User: The site on this phage gp6-like head-tail connector protein mixes greasy helical surface with charged side chains and polar loops. How can an antibody Fv cover the first while suiting the rest?

Target: MNGKPVSTEEFKKFLNLEGIDLDEDALELTLDAAISYCNKRNETEYTKDNCPKEVRLAILGLATHYFENRTGDASQSQTVVLKGVDRLLDIAREKISL

Starting Fv: VH: QVQLVQSGAEVKKPGASVKVSCKAFGYTRTWVFNHWVRQAPGQGLEWVGWIILKKGVTKYAQKFQGRVTMTRDTSISTAYMELSRLRSDDTAVYYCARKPLFLLGRNEEVWGQGTMVTVSS VL: DIQMTQSPSSVSASVGDRVTIACRASQDIFFKLNWYQQRPGKAPQLLIYAATYLESGVPSRFSGSGSGTDFTLTINSLQPEDFATYYCQQDYDHPFTFGGGTKLEIK

A model of the two together, with the target as the first chain:
Amino acid sequence: MNGKPVSTEEFKKFLNLEGIDLDEDALELTLDAAISYCNKRNETEYTKDNCPKEVRLAILGLATHYFENRTGDASQSQTVVLKGVDRLLDIAREKISL
Amino acid sequence: QVQLVQSGAEVKKPGASVKVSCKAFGYTRTWVFNHWVRQAPGQGLEWVGWIILKKGVTKYAQKFQGRVTMTRDTSISTAYMELSRLRSDDTAVYYCARKPLFLLGRNEEVWGQGTMVTVSS
Amino acid sequence: DIQMTQSPSSVSASVGDRVTIACRASQDIFFKLNWYQQRPGKAPQLLIYAATYLESGVPSRFSGSGSGTDFTLTINSLQPEDFATYYCQQDYDHPFTFGGGTKLEIK
Repeated sequence: MNGKPVSTEEFKKFLNLEGIDLDEDALELTLDAAISYCNKRNETEYTKDNCPKEVRLAILGLATHYFENRTGDASQSQTVVLKGVDRLLDIAREKISL
Repeated sequence: QVQLVQSGAEVKKPGASVKVSCKAFGYTRTWVFNHWVRQAPGQGLEWVGWIILKKGVTKYAQKFQGRVTMTRDTSISTAYMELSRLRSDDTAVYYCARKPLFLLGRNEEVWGQGTMVTVSS
Repeated sequence: DIQMTQSPSSVSASVGDRVTIACRASQDIFFKLNWYQQRPGKAPQLLIYAATYLESGVPSRFSGSGSGTDFTLTINSLQPEDFATYYCQQDYDHPFTFGGGTKLEIK
């Protein structure tokens, strides 16, 4: 296994939920969905070894958004979230292309 | 505009308990941490703990474990902190702050105005 | 507990000056470092999160740098409203601990 660009453990640490048993399957599902989005958006299969910090932040931010929305809470506009995510992904793409 | 309003100042004797409320006005999320942070007069900031409003899950600093209880009532957007067996070194301003899990885009971290709790014999 | 050490504890400066405040963690906290401003009699307000990112509405004269254990808050071209106490805070591990504060006073 090449290793995910962000592990579920890292995602929990990012959320300050380390050591707290809270919807583990949901955390993993939302993280995987965020990884899939970022991979498709930048046409790259990110792994633990090749993932820029901007992509890691994009994955974490998007996974958090997916996790919040899964529970039915109406909160942040998806447009605002994706704008931040896409900006980070574009920065990573520009570094590779140039 | 989100605003956190805390309950009024309290004067207590040693051994008593105090319960401080923190009510949100405007828009609020429930997948948020409601932190409690205190500041003794002339001193710095000290984290007491947090509660996640949606689930009621709590985390307390070890020094307060056994004396602090954090609760919430999401129907009125209110979080509570109760501190028991008060002693003079619990005298402080107690702040609540709400921080959503999400970091990208608008961050919406909001602080209450603080509640002075004075413990004197 | 992770100890957060700020320096200096106070600094006198004039409007227009550049001020640098240091914060050191007792262990690696990666980028999980926040900076807060507290004006007298007011609640703290978040300035910078994740070591380097400005909170919404914070003026660009504020910047943060560092990672791991050594972090810096820089305020370029001080304004009258910047005279306050500044705290660093780690949110890497519980309990979330604050530095002792740096009081920025008008010279």

Expert: All structures and binding changes here are computed, with no measurement to confirm them. H: and L: mark the binder's heavy and light chains, each numbered sequentially; unprefixed residues are the target's. Each trial edits the baseline, the best design so far.

User: Could H:R106W with L:Y92R boost binding?

Expert: No, predicted binding stays level. In CDR-H3, H:Arg106 only grazes Gln76, whereas tryptophan lies against Gly61, Gln76, Val81 and Gly84 and hydrogen-bonds to Gln76 through its backbone. In CDR-L3, L:Arg92 loses the tyrosine's backbone hydrogen bond to Lys13 and brings like charges together. Gain and loss may cancel.

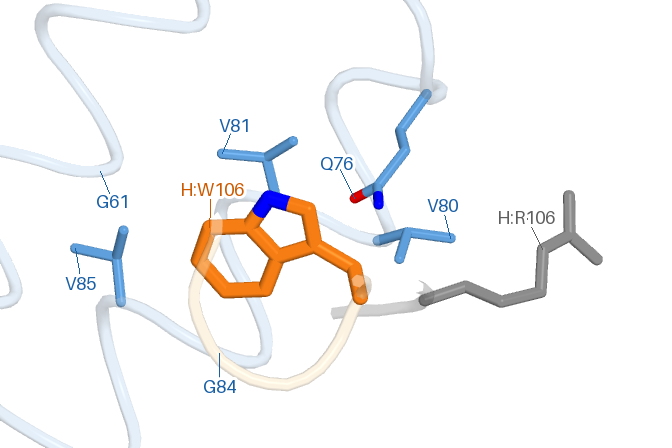
H:R106W near Gly61, Gln76, Val81 and Gly84, with the old side chain gray, the new one orange and target residues blue. Each close-up shows one of several predicted models, with close polar atoms joined by dashes; the text counts only contacts that most of the models share.

User: Good or bad for binding: L:Y53G?

Expert: Neither, by prediction. This CDR-L2 tyrosine rests on Leu57, and glycine gives that up. New contacts elsewhere, including H:Leu101 against Phe67, may compensate.

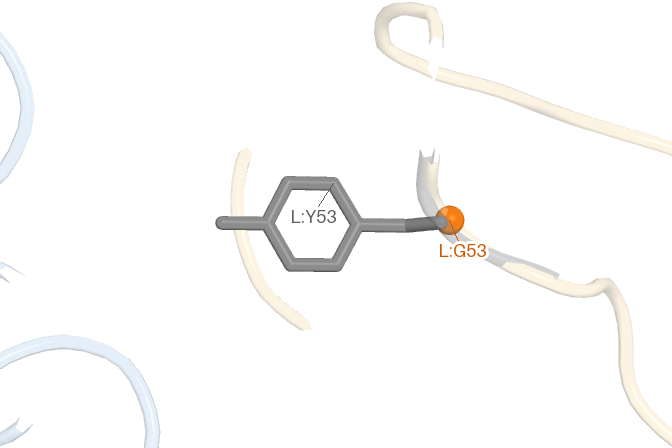
L:Y53G, with the old binder laid onto the new pose and no target residue close enough to draw.

User: Do H:F33R, H:K54R and H:L104E weaken the interaction?

Expert: No, the modelled interaction is essentially unaffected. In CDR-H1, H:Arg33 trades phenylalanine's contact with Leu17 for hydrogen bonds to the Leu15 and Asn16 backbone. These may offset two losses: the CDR-H2 salt bridge from H:Lys54 to Asp73, and the CDR-H3 packing of H:Leu104 against Gly61 and Val85.

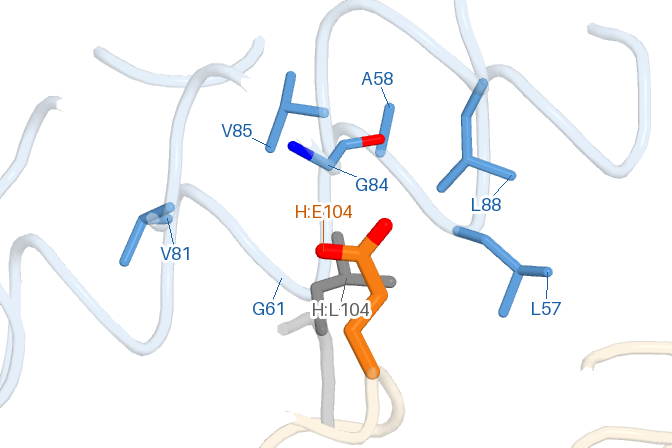
H:L104E near Gly61, Val85 and Leu88.

User: Should the combination of H:W50L, H:L104T and L:D91Y be avoided?

Expert: Yes, predicted binding drops. In the baseline, H:Trp50 meets Ile20, H:Leu104 meets Gly61 and Val85, and L:Asp91 brushes Asn16. Shrinking two hydrophobic side chains may cost packing, but the variant cannot be placed reliably, so its contacts are unknown.

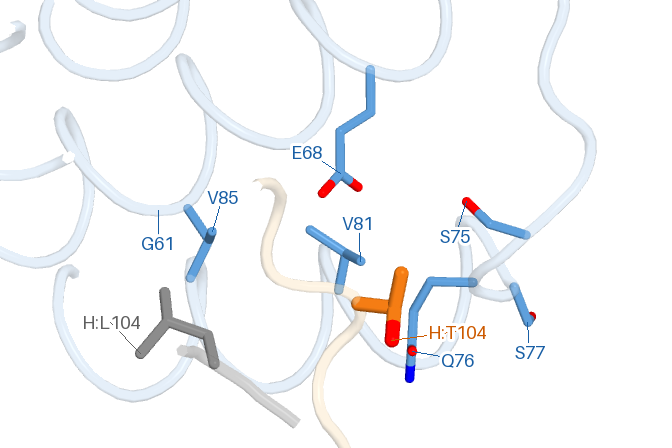
H:L104T laid onto the earlier design's pose, near Gly61, Val81 and Val85.

User: Say what L:D91E with L:Y92P does to the interaction.

Expert: The pair is predicted to loosen it. Proline removes the ring that L:Tyr92 sets against Lys13 and constrains a backbone that hydrogen-bonds to that lysine, while glutamate lengthens the acid beside Asn16. CDR-L3 may be distorted, though the pose is too uncertain to tell.

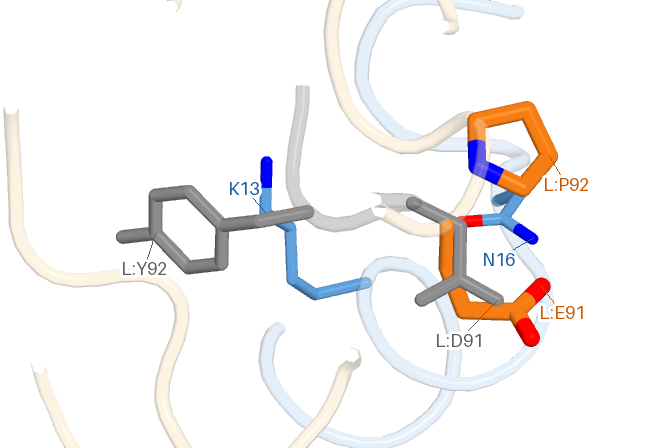
L:Y92P and L:D91E laid onto the earlier design's pose, beside Lys13 and Asn16.

User: Is H:R29N with H:F102N expected to increase affinity?

Expert: No, no change is expected. H:Arg29 in CDR-H1 forms a salt bridge with Glu68; asparagine instead hydrogen-bonds to the Asp73 backbone, perhaps a fair exchange. H:Phe102 only skims the target here, and its smaller replacement settles against Thr64.

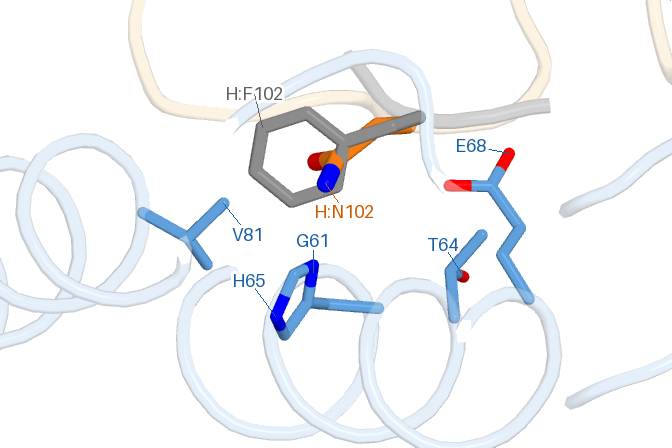
H:F102N near Gly61, Thr64 and Glu68.

User: Could H:T30H with H:R106N boost binding?

Expert: Yes, a boost is predicted, and both edits enter the baseline. H:Thr30 hydrogen-bonds to Asp73, whereas histidine packs against it. H:Asn106, like the arginine, hardly reaches Gln76. Elsewhere, H:Phe102 gains Leu60 and L:Phe31 gains Lys53, while H:Trp50 leaves Ile20. The benefit may lie in that added helix contact, and neither edit can be credited alone.

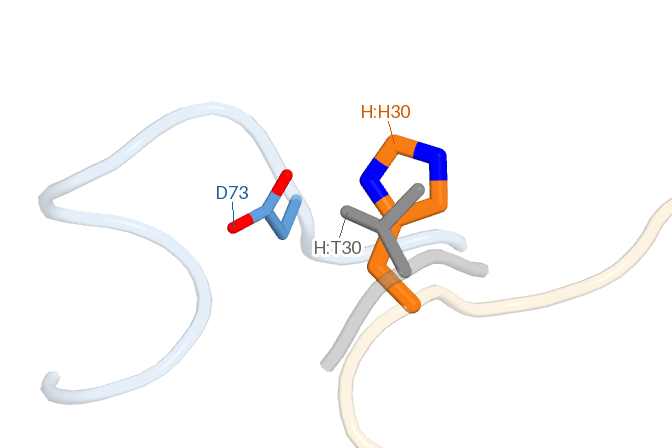
H:T30H beside Asp73.

User: Good or bad for binding: H:R29F with H:N106R?

Expert: Neither good nor bad, as computed. H:Phe29 keeps the arginine's packing against Ser75 but cannot keep its hydrogen bond, and H:Trp50 regains Ile20. Both asparagine and arginine at H:106 make only glancing contact, so little seems at stake there.

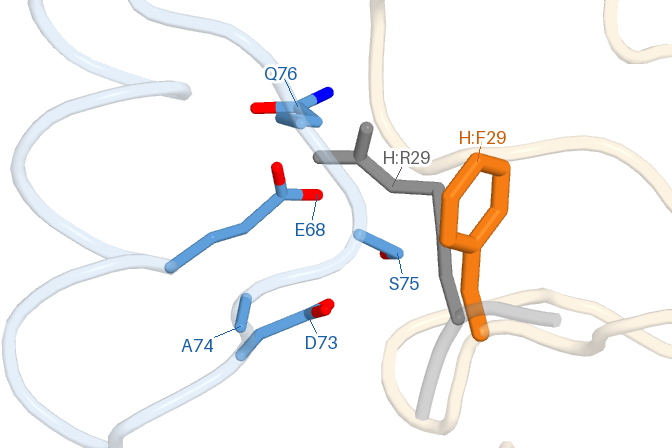
H:R29F near Glu68, Asp73 and Ser75.

User: Does L:Y53H with L:D93E weaken the interaction?

Expert: Yes, it weakens the predicted interaction. L:Tyr53 covers Leu57 and Leu88, while the smaller, more polar histidine scarcely meets Leu57. L:Glu93 retains the aspartate's charge yet loses its salt bridge to Lys13, suggesting that length matters for this pairing. Either loss could be responsible.

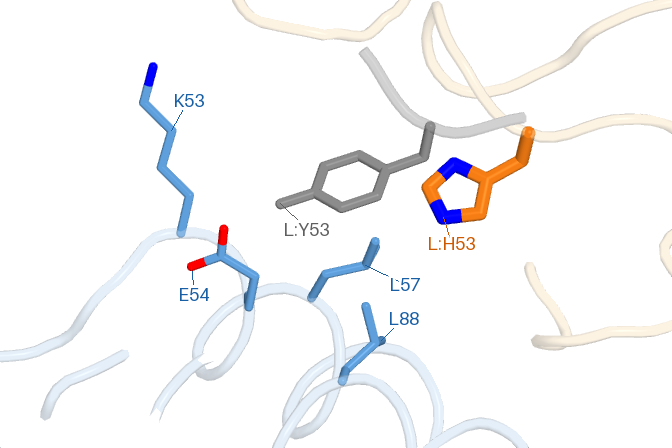
L:Y53H near Leu57 and Leu88.

User: Should H:L101Y with H:L104Y be avoided?

Expert: Yes, predicted binding drops sharply. H:Tyr101 keeps Thr64 and adds Leu15. H:Tyr104 retains most of the leucine's helical patch, losing Val85 but hydrogen-bonding to the Leu57 and Ala58 backbone. These local contacts do not explain the drop. The larger rings may displace other parts of the binder, since H:Lys54 loses Asp73, H:Phe102 loses Leu60 and L:Phe31 loses Lys53.

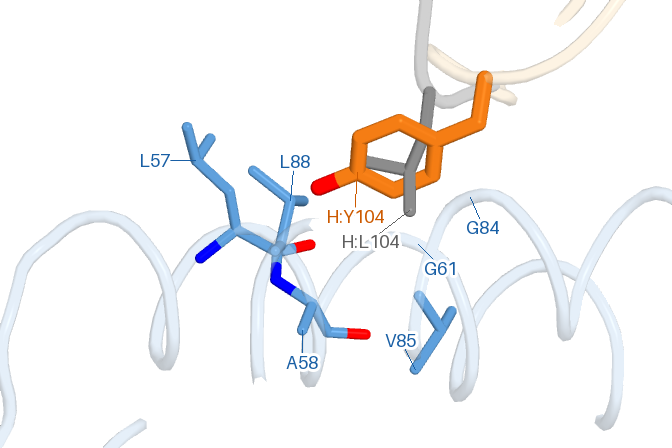
H:L104Y among Leu57, Ala58, Gly61, Gly84, Val85 and Leu88.

User: Say what H:K55L, L:F31Y and L:Y53F do to the interaction.

Expert: They tighten it in the prediction, and all three join the baseline. The pose shifts: L:Phe53, lacking the hydroxyl, leaves Leu57 and lies against Gly84, Arg87 and Leu88. In CDR-L1, L:Tyr31 keeps Lys53 and Leu57 but releases Phe14. H:Leu55 brushes Ile20 where lysine brushes Asp21. L:Phe30 also gains Lys53, although the H:Lys54 salt bridge opens. The light chain may sit better on the helices, but no single edit is isolated.

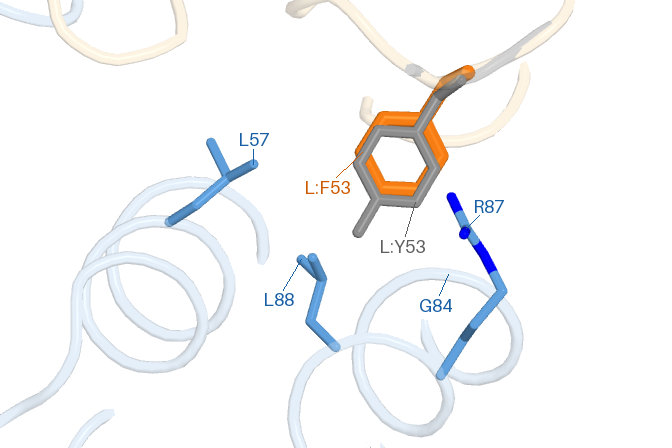
L:Y53F near Leu57, Gly84, Arg87 and Leu88, with the old binder laid onto the new pose.

User: Is H:G105F with L:Y31H expected to increase affinity?

Expert: No, a decrease is expected. H:Gly105 lightly touches Gln76 and Val80, whereas phenylalanine reaches Gly84 and Leu88. However, L:His31 loses the tyrosine's hold on Lys53 and Leu57, and H:Arg29 loses its bridge to Glu68. Extra bulk on a patch already covered may not repay those losses.

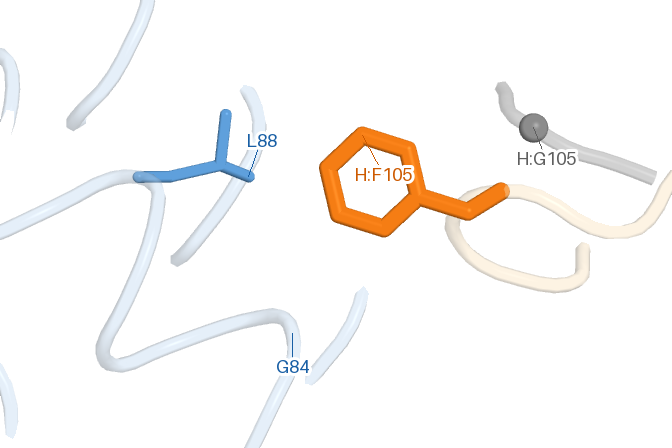
H:G105F beside Gly84 and Leu88, with the old binder laid onto the new pose.

User: Could L:D93K boost binding?

Expert: No, it reduces predicted binding. L:Asp93 pairs with Lys13, despite lying near the like-charged Glu18. Lysine makes no lasting contact with either. Turning attraction to Lys13 into repulsion is a plausible cause.

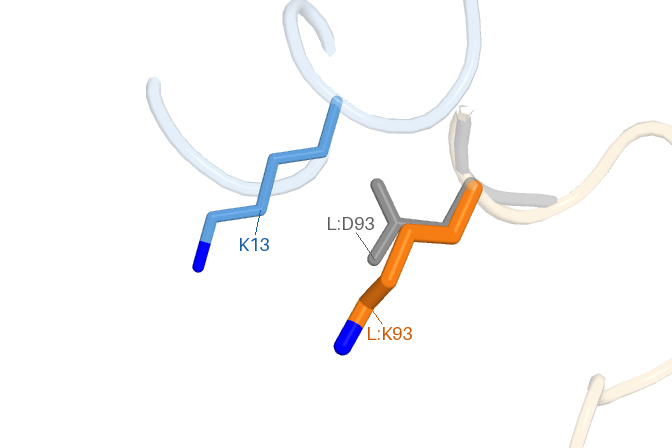
L:D93K beside Lys13.

User: Good or bad for binding: H:T28M with H:F102K?

Expert: Neither, according to the prediction. Position H:28 stays clear of the target with either side chain. H:Lys102 gives up the ring's contact with Glu68 and just grazes Gln76, suggesting that a phenyl group against this acid contributes little.

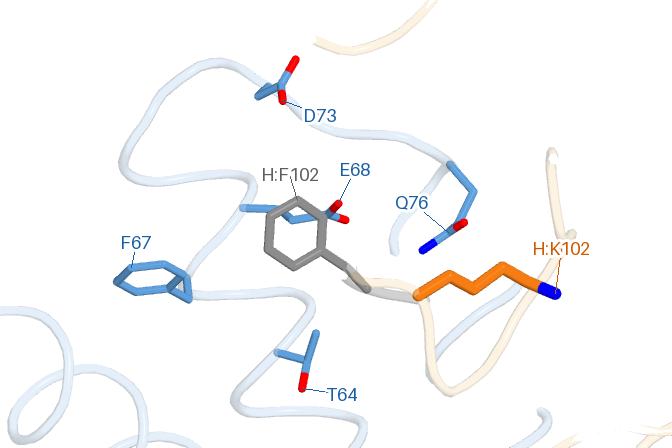
H:F102K near Thr64, Glu68 and Gln76.

User: Does H:I52L weaken the interaction?

Expert: No, the modelled interaction tightens, and the edit enters the baseline. This CDR-H2 isoleucine skims Leu17 and Ile20, and leucine skims only Leu17, so direct contacts do not explain the gain. Moving the side-chain branch may let neighbouring loops settle: H:Trp31 gains Phe67, H:Leu101 gains Thr64, and H:Phe102 moves from Glu68 to the hydrophobic Phe14.

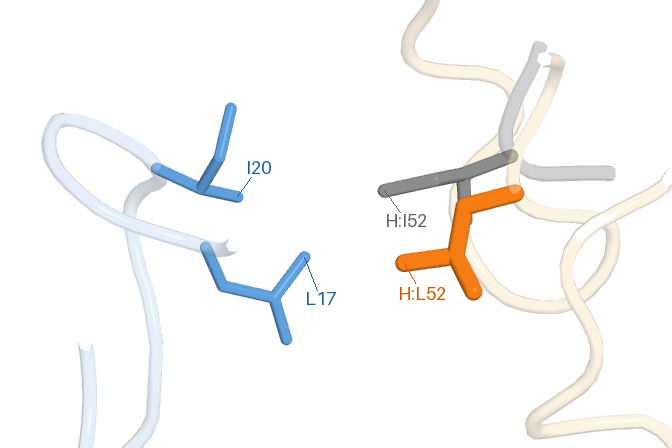
H:I52L beside Leu17 and Ile20.

User: Should the combination of H:L103H, L:K32I and L:D93Y be avoided?

Expert: Not necessarily; it is predicted to be neutral. H:His103 hydrogen-bonds to Glu68 and rests on Gln76, both of which leucine hardly touches. L:Ile32 stays against Phe14 but loses the lysine's hydrogen bond to its backbone, and L:Tyr93 replaces the Lys13 salt bridge with packing. New hydrogen bonds, including some from CDR-H1 to Thr71 and Asp73, may balance these losses.

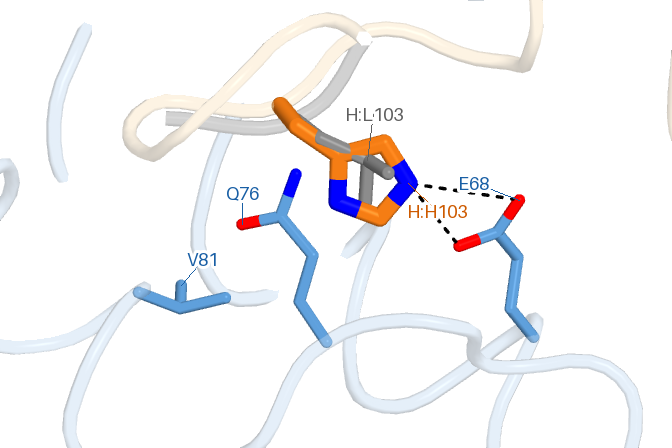
H:L103H near Glu68, Gln76 and Val81.

User: Say what H:F102S with H:N106R does to the interaction.

Expert: Nothing notable; the computed interaction holds. H:Ser102 gives up the ring's packing against Phe14, Leu57 and Gly61 for a backbone hydrogen bond to Glu68. H:Arg106 remains as marginal as asparagine beside Gln76 and Val80. Added CDR-H1 bonds to Thr71 and Asp73 may again compensate.

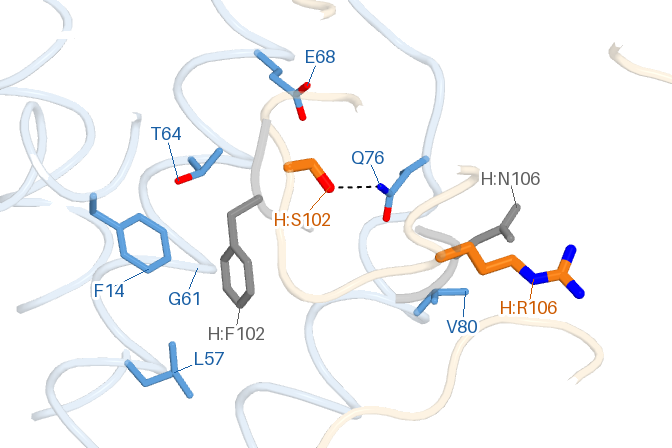
H:F102S and H:N106R with Phe14, Leu57, Gly61, Glu68, Gln76 and Val80.

User: Which design ranks highest overall?

Expert: The one carrying H:T30H, H:I52L, H:K55L, H:R106N, L:F31Y and L:Y53F. Its predicted binding is far better than the start's, and its interface is modelled with confidence.

Its sequence: VH: QVQLVQSGAEVKKPGASVKVSCKAFGYTRHWVFNHWVRQAPGQGLEWVGWILLKLGVTKYAQKFQGRVTMTRDTSISTAYMELSRLRSDDTAVYYCARKPLFLLGNNEEVWGQGTMVTVSS VL: DIQMTQSPSSVSASVGDRVTIACRASQDIFYKLNWYQQRPGKAPQLLIYAATFLESGVPSRFSGSGSGTDFTLTINSLQPEDFATYYCQQDYDHPFTFGGGTKLEIK

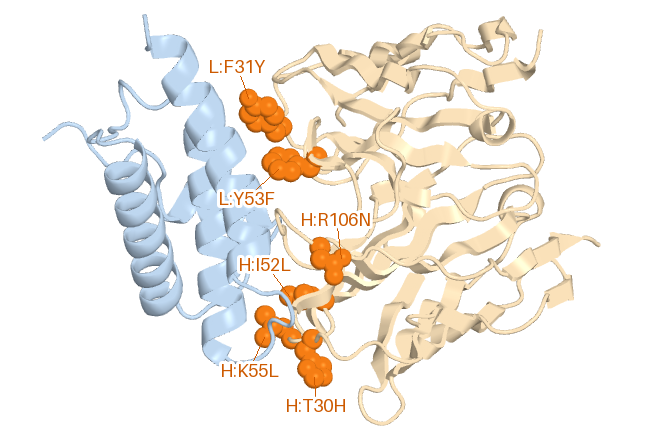
The whole final complex, with the target pale blue, the binder pale orange and side chains that differ from the start as orange spheres.

User: What does this target want from a binder?

Expert: The predictions favor hydrophobic cover on the helices: H:Leu101 on Leu15 and Thr64, H:Leu104 on Gly61, Gly84 and Val85, the rings of L:Phe30 and L:Tyr31 around Lys53 and Leu57, and L:Phe53 against Arg87 and Leu88. Toward the loops, H:Trp31 spans Leu22, Phe67 and Asp73, and leucine is preferred to isoleucine at H:52.

Complementary charges complete the interface, with H:Arg29 at Glu68, H:Lys54 at Asp73 and L:Asp93 at Lys13. Each can be replaced without predicted loss in some combination, as can H:Phe102 and even H:Leu104.

The predictions disfavor lysine at L:93 and, most strongly, tyrosines at H:101 and H:104 together. Proline at L:92, histidine at L:31 or L:53, and smaller side chains at both H:50 and H:104 also warrant caution, though each appears only alongside other edits. Overall, they favor side chains that let the loops fit the target together over extra contact at any one position.